The target was BMA-MXL-2, isoform b, from Chromadorea, possibly just one domain of the protein. Its site was a mostly helical surface of aliphatic and aromatic side chains mixed with polar ones.

Target sequence: MSSNSSPETRGGSRDSKNSPDSTDRKKATHLRCERQRREAINIGYQELKELLPSSFSPIGCKTTNAAILFRAADYLNQLKKEEENLNETLSQLAAQVSALELIAKQYENMAVNSCTSNKSSIQCQIIQAFLDSCFASFRRQVNVSSLQSVIETLLPWVEIVDYDKISRDTLDAVYKC

Starting minibinder sequence: SREELVKNMREFLKEQEKSQKENIKESKEAIKSSGGMSDEVKEELLQVVDIAELLMRKPFKGMFKMVELLAS

A model of the two together, with the target as the first chain:
Amino acid sequence: MSSNSSPETRGGSRDSKNSPDSTDRKKATHLRCERQRREAINIGYQELKELLPSSFSPIGCKTTNAAILFRAADYLNQLKKEEENLNETLSQLAAQVSALELIAKQYENMAVNSCTSNKSSIQCQIIQAFLDSCFASFRRQVNVSSLQSVIETLLPWVEIVDYDKISRDTLDAVYKC
Amino acid sequence: SREELVKNMREFLKEQEKSQKENIKESKEAIKSSGGMSDEVKEELLQVVDIAELLMRKPFKGMFKMVELLAS
Repeated sequence: MSSNSSPETRGGSRDSKNSPDSTDRKKATHLRCERQRREAINIGYQELKELLPSSFSPIGCKTTNAAILFRAADYLNQLKKEEENLNETLSQLAAQVSALELIAKQYENMAVNSCTSNKSSIQCQIIQAFLDSCFASFRRQVNVSSLQSVIETLLPWVEIVDYDKISRDTLDAVYKC
Repeated sequence: SREELVKNMREFLKEQEKSQKENIKESKEAIKSSGGMSDEVKEELLQVVDIAELLMRKPFKGMFKMVELLAS
């Protein structure tokens, strides 16, 4: 039924300055604003809770707003750490790809440019066998798991690789038939 | 003939060594002039280019020695 109208009207009041009725309206407005604020805060917590991983499934437990905040902070820290780790992995992979692309380009240029009309087959065989032997030695002694490990193991390898032996083995392999 | 092979291999290796030096220089200049990378990424890629140069320097020296063995 209609119950929203007040039966005693304020039109009967002649003194409206700083009356209790004016104070009551200010109180009611303040209470409505505070309730709307609390509801907005609760909606925000629910939205935050729904973004968190659903791996938490407490049986018979109510998740408090404080617990939601702590879990969100933990999750944000986890995501920051994962982003840092992924950026490091991407940087390491990009460095490896760039080094391999420079080396591959140089080897392809050698293979393409080694052709002269009547002698390219022998020249290509010698160069390819030499490079294959170098890569075999490289794979045994250089650690390519990170940029730092490449730097640390490459300089010793460059100093100890026996190019005289590789050269003789290459020529023997090509000319032994 | 063996003399012709040795001559062709010497010329080939000299051209490849020159091309490598030019490729290294061009790669460094492209990295330094890139507008889309941070200074830390630029320095890391420059280290990659230095590593690639080291990986090729000694094989070139070894190949020149191999050509002289073939000539003797």

The 72-residue binder met this site with two helices. Helix 1 lay against target residues from Gln106 to Ile127, while helix 2 ran from the target's Ala99 past Phe130 and Tyr163 to Tyr175. Below, residues numbered above 72 belong to the target. All structures were computed, and every binding outcome is a prediction from a modelled interface, not a measurement.

## Candidate 1: position 8

The mutation p.Asn8Pro was predicted to bind worse than the starting design. Asn8, in helix 1, had only grazed the target's Lys119 and Gln123, yet with proline the binder could not be placed reliably. Proline lacks a backbone amide hydrogen and probably disturbed the helix.

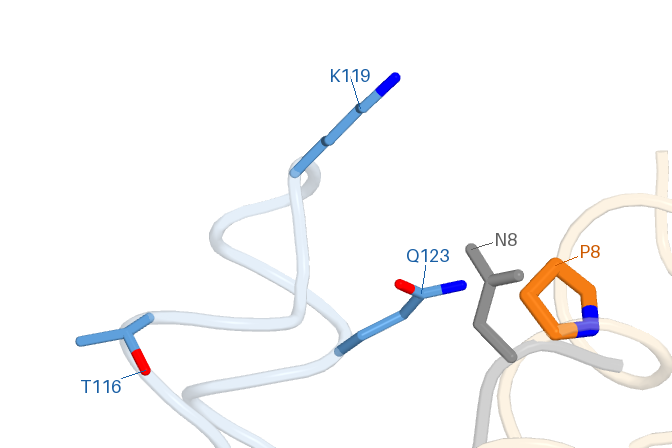
p.Asn8Pro near target Lys119 and Gln123, with the old side chain gray, the new one orange and target residues blue. The close-ups each come from a single predicted structure, whose polar contacts are dashed; the discussion ignores those that don't recur across predictions.

## Candidate 2: positions 1, 12 and 16

The combination p.Ser1Leu + p.Phe12Tyr + p.Gln16His ranked lower than the start and gave no dependable complex. Ser1 had made no lasting contact, whereas Phe12 had rested on target Met110, Asn113, Ser114 and Ile127, and Gln16 had hydrogen-bonded to Gln106. The two helix 1 changes were therefore the likelier causes.

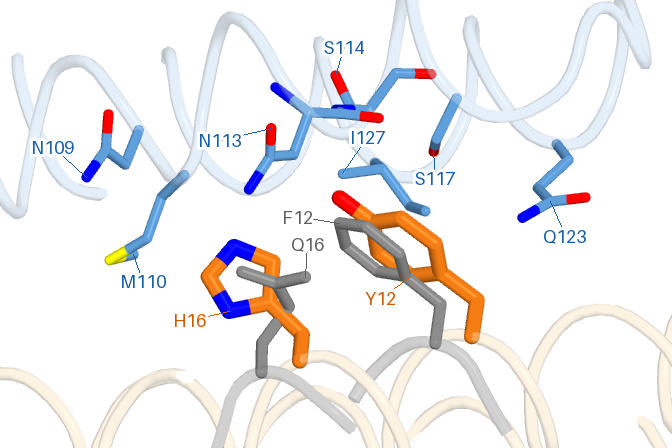
p.Phe12Tyr + p.Gln16His beside target Met110, Asn113, Ser114 and Ile127.

## Candidate 3: positions 10, 65 and 70

With p.Arg10Leu + p.Lys65Arg + p.Leu70Ile came a predicted gain, making this the current lead. Lys65 had hardly reached target Asp164, but arginine formed a salt bridge with it, despite the like charge of nearby Arg168. Residue 70 shifted from Tyr175 to Leu171, and residue 10 stayed off the interface. The salt bridge was a plausible, though not isolated, cause.

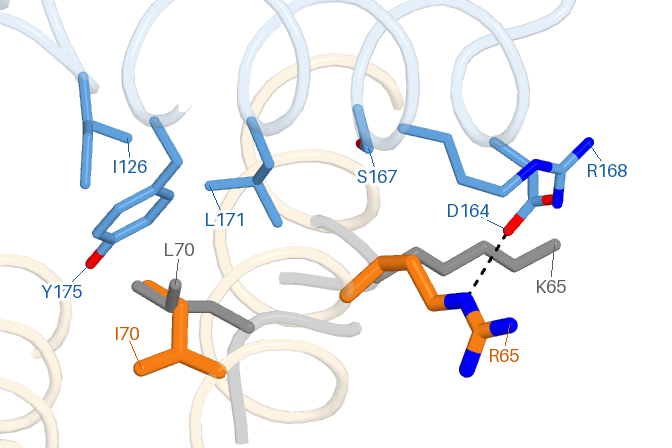
p.Lys65Arg + p.Leu70Ile with target Asp164, Arg168, Leu171 and Tyr175.

## Candidate 4: position 59

On its own, p.Pro59Met was predicted to bind far better and became the current lead. Proline, within helix 2, had only brushed target Tyr107 and Phe130. Methionine packed against both and against Tyr163, although a few neighbouring contacts were lost. Its flexible, nonpolar chain probably filled this aromatic pocket, and removing proline may also have steadied the helix.

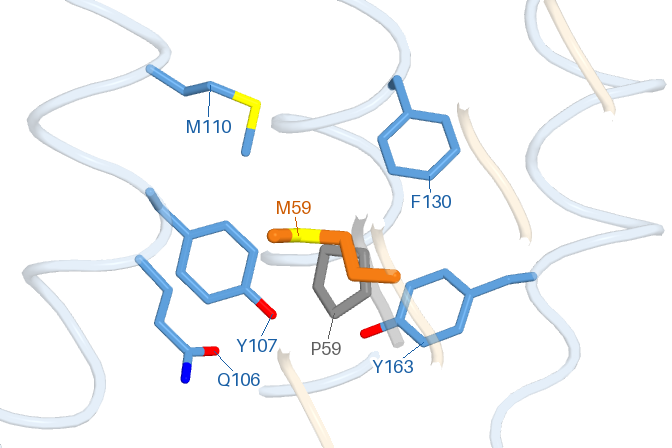
p.Pro59Met among target Tyr107, Phe130 and Tyr163.

## Candidate 5: positions 45, 59 and 70

The predicted effect of p.Leu45Gln + p.Met59Leu + p.Ile70Trp was negative. Gln45 traded packing on target Ser98 and Ala99 for a hydrogen bond to Ser98. Leu59 kept Phe130 and reached Leu131 and Cys134 but left both tyrosines, perhaps because a branched chain fitted differently. Trp70 added contacts, including a hydrogen bond to Tyr175, without rescuing the set.

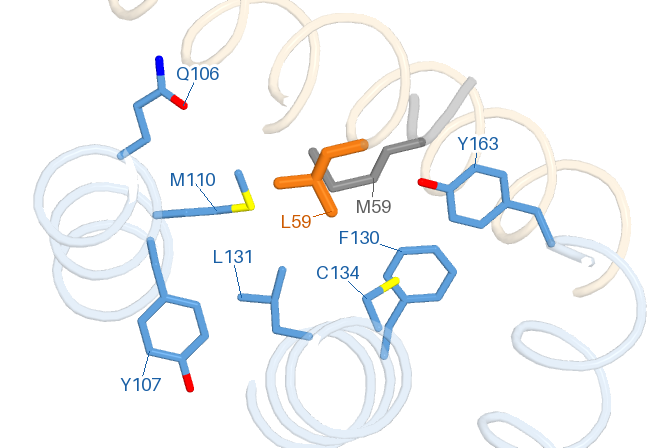
p.Met59Leu with target Tyr107, Phe130, Leu131, Cys134 and Tyr163.

## Candidate 6: positions 11, 12 and 20

The set p.Glu11Tyr + p.Phe12Tyr + p.Gln20Asp was predicted to be harmful. Residue 11 stayed clear of the target. Tyr12 hydrogen-bonded to the backbone of target Met110 instead of packing against that residue, and Asp20 lost glutamine's hold on Gln106. Both Tyr12 candidates fared worse, suggesting that a hydroxyl was unwelcome there, though neither tested it alone.

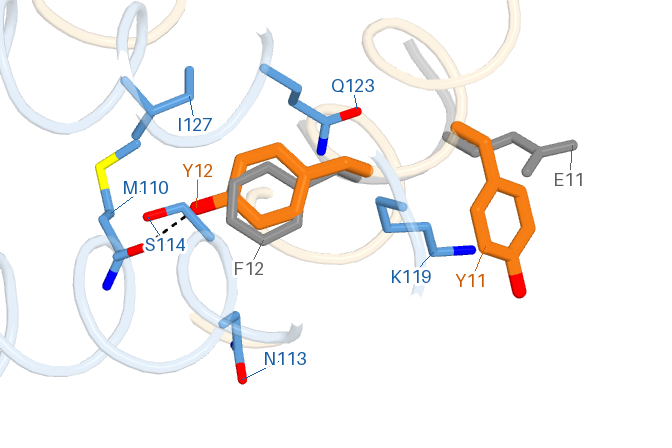
p.Glu11Tyr + p.Phe12Tyr with target Met110, Asn113, Ser114 and Ile127.

## Candidate 7: positions 9, 63 and 65

For p.Met9Asn + p.Met63Val + p.Arg65Asn the predicted loss was large, and no trustworthy binding arrangement emerged. Met9 had covered target Gln123, Ile126 and Ile127, Met63 had lain against Met110 and Phe130, and Arg65 had paired with Asp164. Shortening all three probably removed too much nonpolar packing along with the salt bridge.

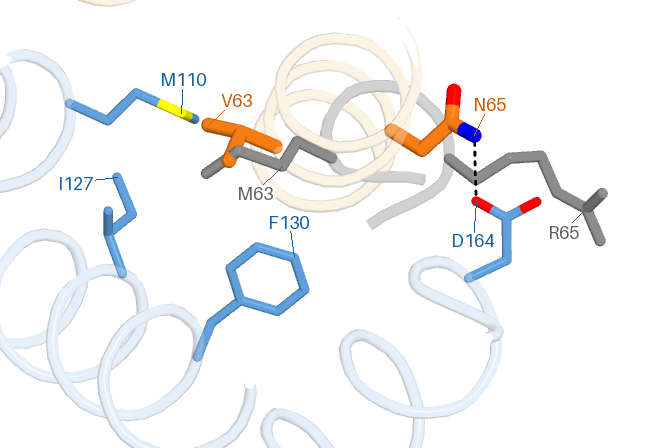
p.Met63Val + p.Arg65Asn near target Met110, Phe130 and Asp164.

## Candidate 8: positions 44, 48 and 55

In helix 2, p.Glu44Arg + p.Val48Ser + p.Leu55Ile ranked lower than the current lead. Arg44 left target Leu147 and Ile151 for a salt bridge with Glu88. Ser48 bonded to the Ala95 backbone, giving up Ala99, Ile103 and Ile151. Ile55 touched Ile103 and Val158 but none of leucine's aromatic partners. The new polar bonds apparently did not repay the lost packing.

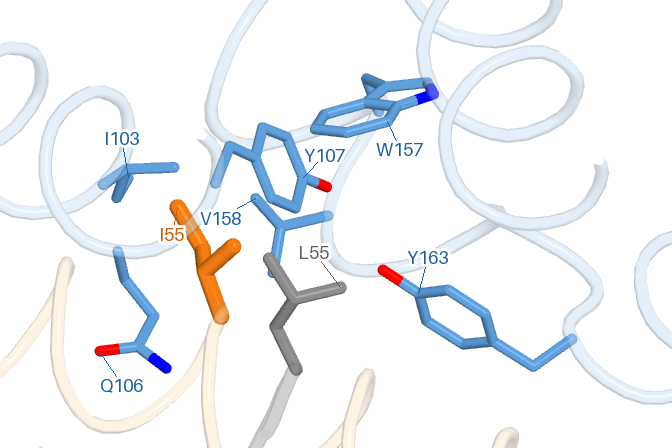
p.Leu55Ile among target Ile103, Tyr107, Trp157, Val158 and Tyr163.

## Candidate 9: positions 5, 8 and 65

Together, p.Leu5Phe + p.Asn8Asp + p.Arg65Gln were predicted to be harmless but no improvement, and were not kept. Phe5 picked up target Ile126 as Met9 lost it, Asp8 remained marginal, and Gln65 dropped the bridge to Asp164. Either that bridge mattered little or the other changes offset its loss.

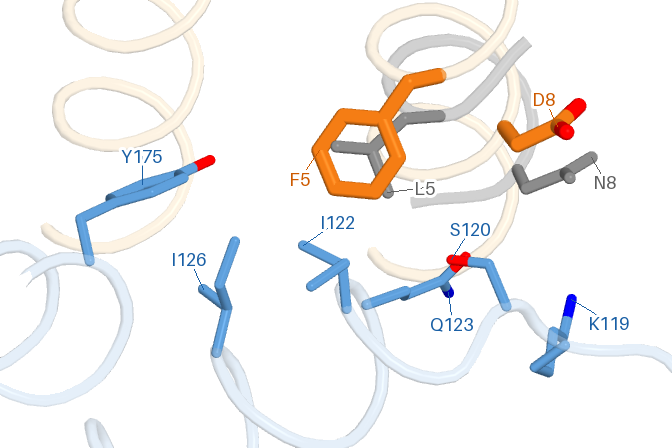
p.Leu5Phe + p.Asn8Asp beside target Ile122, Gln123 and Ile126.

## Candidate 10: positions 24, 51 and 55

The candidate carrying p.Ile24Arg + p.Ile51Met + p.Leu55Met ranked about level with the current lead, which stayed. Arg24 gained a hydrogen bond to target Gln106. Met51 retained Leu154 and Leu155, and Met55 retained Tyr107, Trp157 and Val158, so this patch seemed to accept a flexible nonpolar substitute.

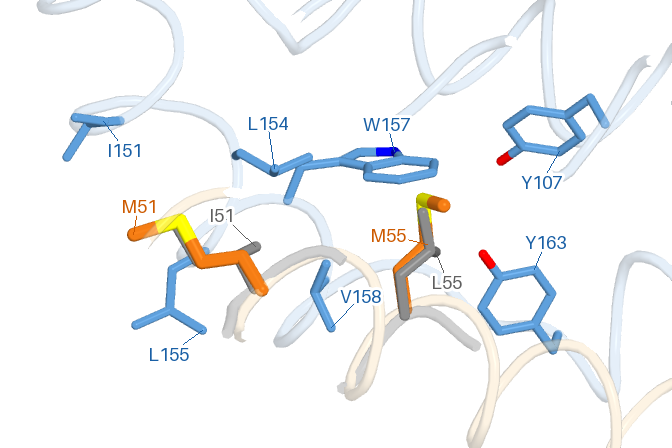
p.Ile51Met + p.Leu55Met against target Leu154, Leu155, Trp157 and Val158.

## Candidate 11: positions 12, 52 and 55

The predicted effect of p.Phe12Met + p.Ala52Leu + p.Leu55Ile was neutral, and the set was dropped. Met12 kept only target Ser114, and Ile55 again lost Tyr107 and Tyr163. Leu52 preserved its backbone hydrogen bond to Gln106 while adding packing against Leu102 and Ile103, which may have compensated.

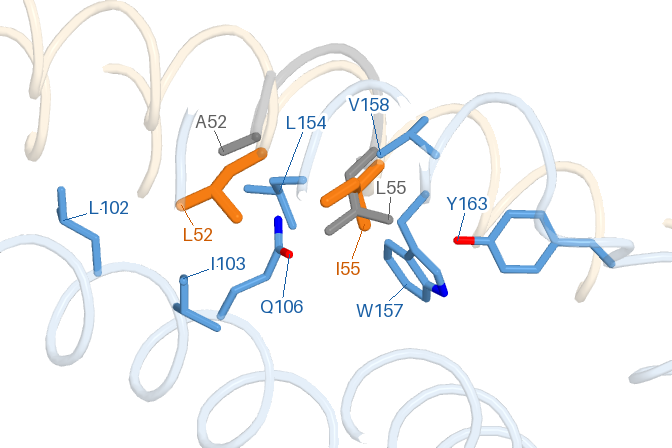
p.Ala52Leu + p.Leu55Ile with target Leu102, Ile103, Gln106 and Trp157.

## Candidate 12: position 41

The single mutation p.Val41Asn left predicted binding about the same and was not adopted. Valine had skimmed target Ser91 and Ala95, whereas asparagine hydrogen-bonded to Ser91 and Gln92 and leaned on Ala95. At the interface edge, such bonds probably just replaced bonds to water.

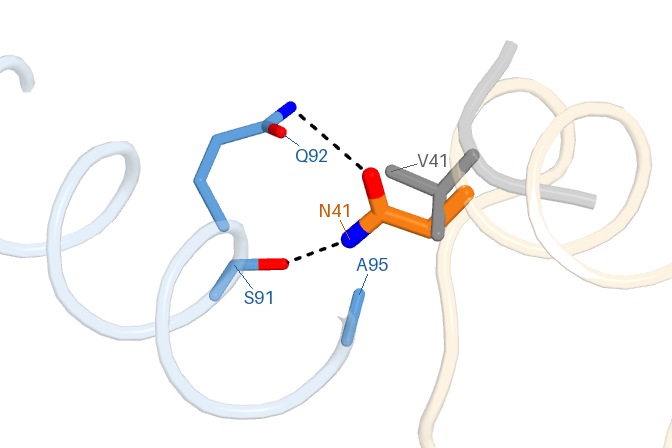
p.Val41Asn beside target Ser91, Gln92 and Ala95.

## Candidate 13: positions 20, 55 and 63

The combination p.Gln20Ala + p.Leu55Asn + p.Met63Leu was predicted to bind better and became the current lead. Asn55 stayed against target Trp157 and Val158 while hydrogen-bonding to Tyr107 and Tyr163, and binder Lys58 gained a bond to the Val161 backbone. Leu63 kept methionine's partners, and Ala20 let go of Gln106. An amide meeting the tyrosine hydroxyls was a plausible explanation, but it was not tested separately.

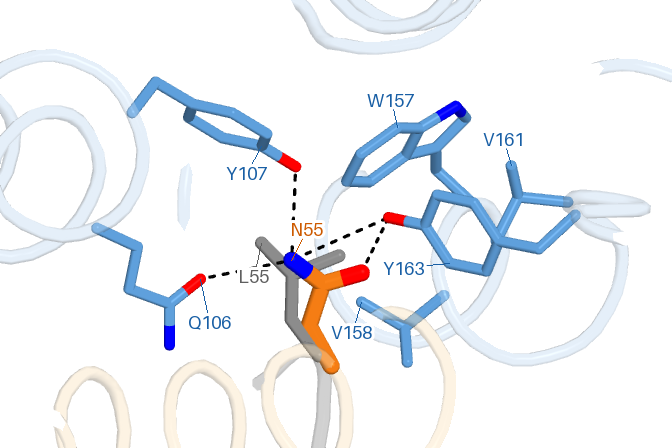
p.Leu55Asn among target Tyr107, Trp157, Val158 and Tyr163.

## Candidate 14: positions 12, 45 and 48

With p.Phe12Trp + p.Leu45Glu + p.Val48Thr there was no clear predicted change, so the current lead stood. Trp12 held all of phenylalanine's contacts and added target Lys119. Glu45 and Thr48 moved from Ala99 toward Ala95, with Thr48 also leaving Ile103 and Ile151. Gains and losses may have cancelled.

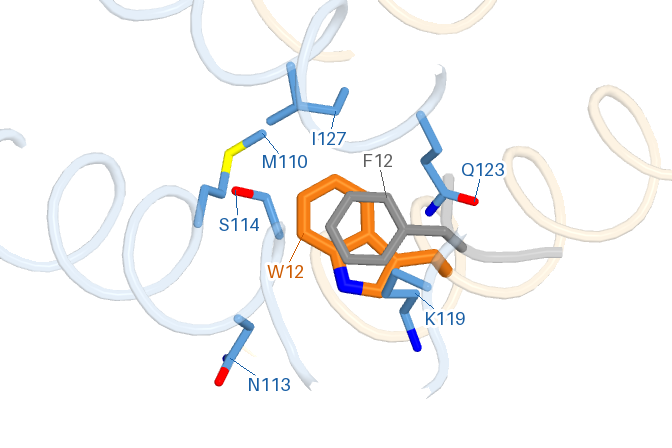
p.Phe12Trp with target Met110, Asn113, Ser114, Lys119 and Ile127.

## Candidate 15: positions 24, 51 and 55

The set p.Ile24Val + p.Ile51Lys + p.Asn55Phe was predicted to bind far worse. Residue 24 remained peripheral. Lys51 abandoned target Leu154, Leu155 and Val158 for a salt bridge with Glu159, while Phe55 packed widely but lost the hydrogen bonds to the tyrosines. Uncovering the nonpolar patch, losing those bonds, or both could have been responsible.

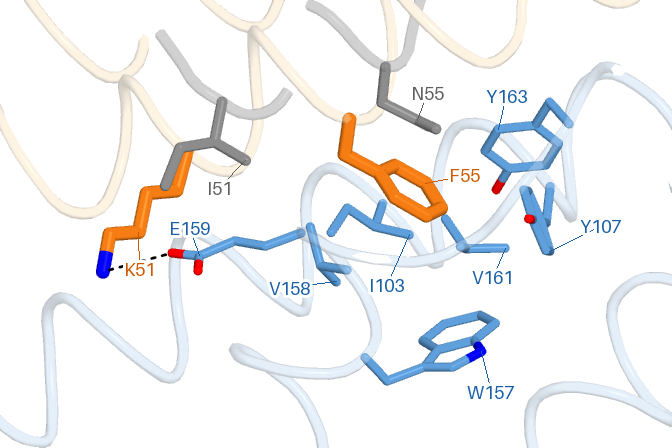
p.Ile51Lys + p.Asn55Phe near target Tyr107, Val158, Glu159 and Tyr163.

## The resulting design

Candidate 13 was the best overall, predicted to bind far better than the start, with a confidently modelled interface. It carried p.Arg10Leu + p.Gln20Ala + p.Leu55Asn + p.Pro59Met + p.Met63Leu + p.Lys65Arg + p.Leu70Ile.

Final sequence: SREELVKNMLEFLKEQEKSAKENIKESKEAIKSSGGMSDEVKEELLQVVDIAELNMRKMFKGLFRMVELIAS

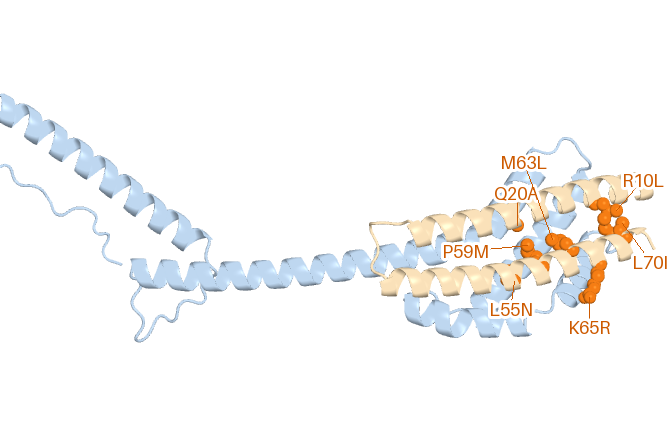
The final complex, with the target pale blue, the binder pale orange and side chains that differ from the start as orange spheres.

## What the target wanted

The predictions favored a long nonpolar binder face with a few well-placed polar groups. The clearest preference was for methionine over proline at binder position 59, against target Tyr107, Phe130 and Tyr163.

The other preferences came from combined mutations and were less certain. In helix 2, the predictions favored nonpolar side chains at 48 and 51, leucine or methionine at 63, and asparagine at 55 to meet the target's tyrosines. Arginine at 65 paired with Asp164 but appeared replaceable. In helix 1, they favored methionine at 9 and phenylalanine at 12, where tryptophan and methionine also appeared in neutral candidates.

The predictions argued against proline within the helices, probably against tyrosine at 12, and against shortening 9 and 63 together. Candidates that gave up nonpolar packing at 45, 48 or 51 for a hydrogen bond or salt bridge never ranked higher, so polar contacts seemed most useful where the surrounding packing survived.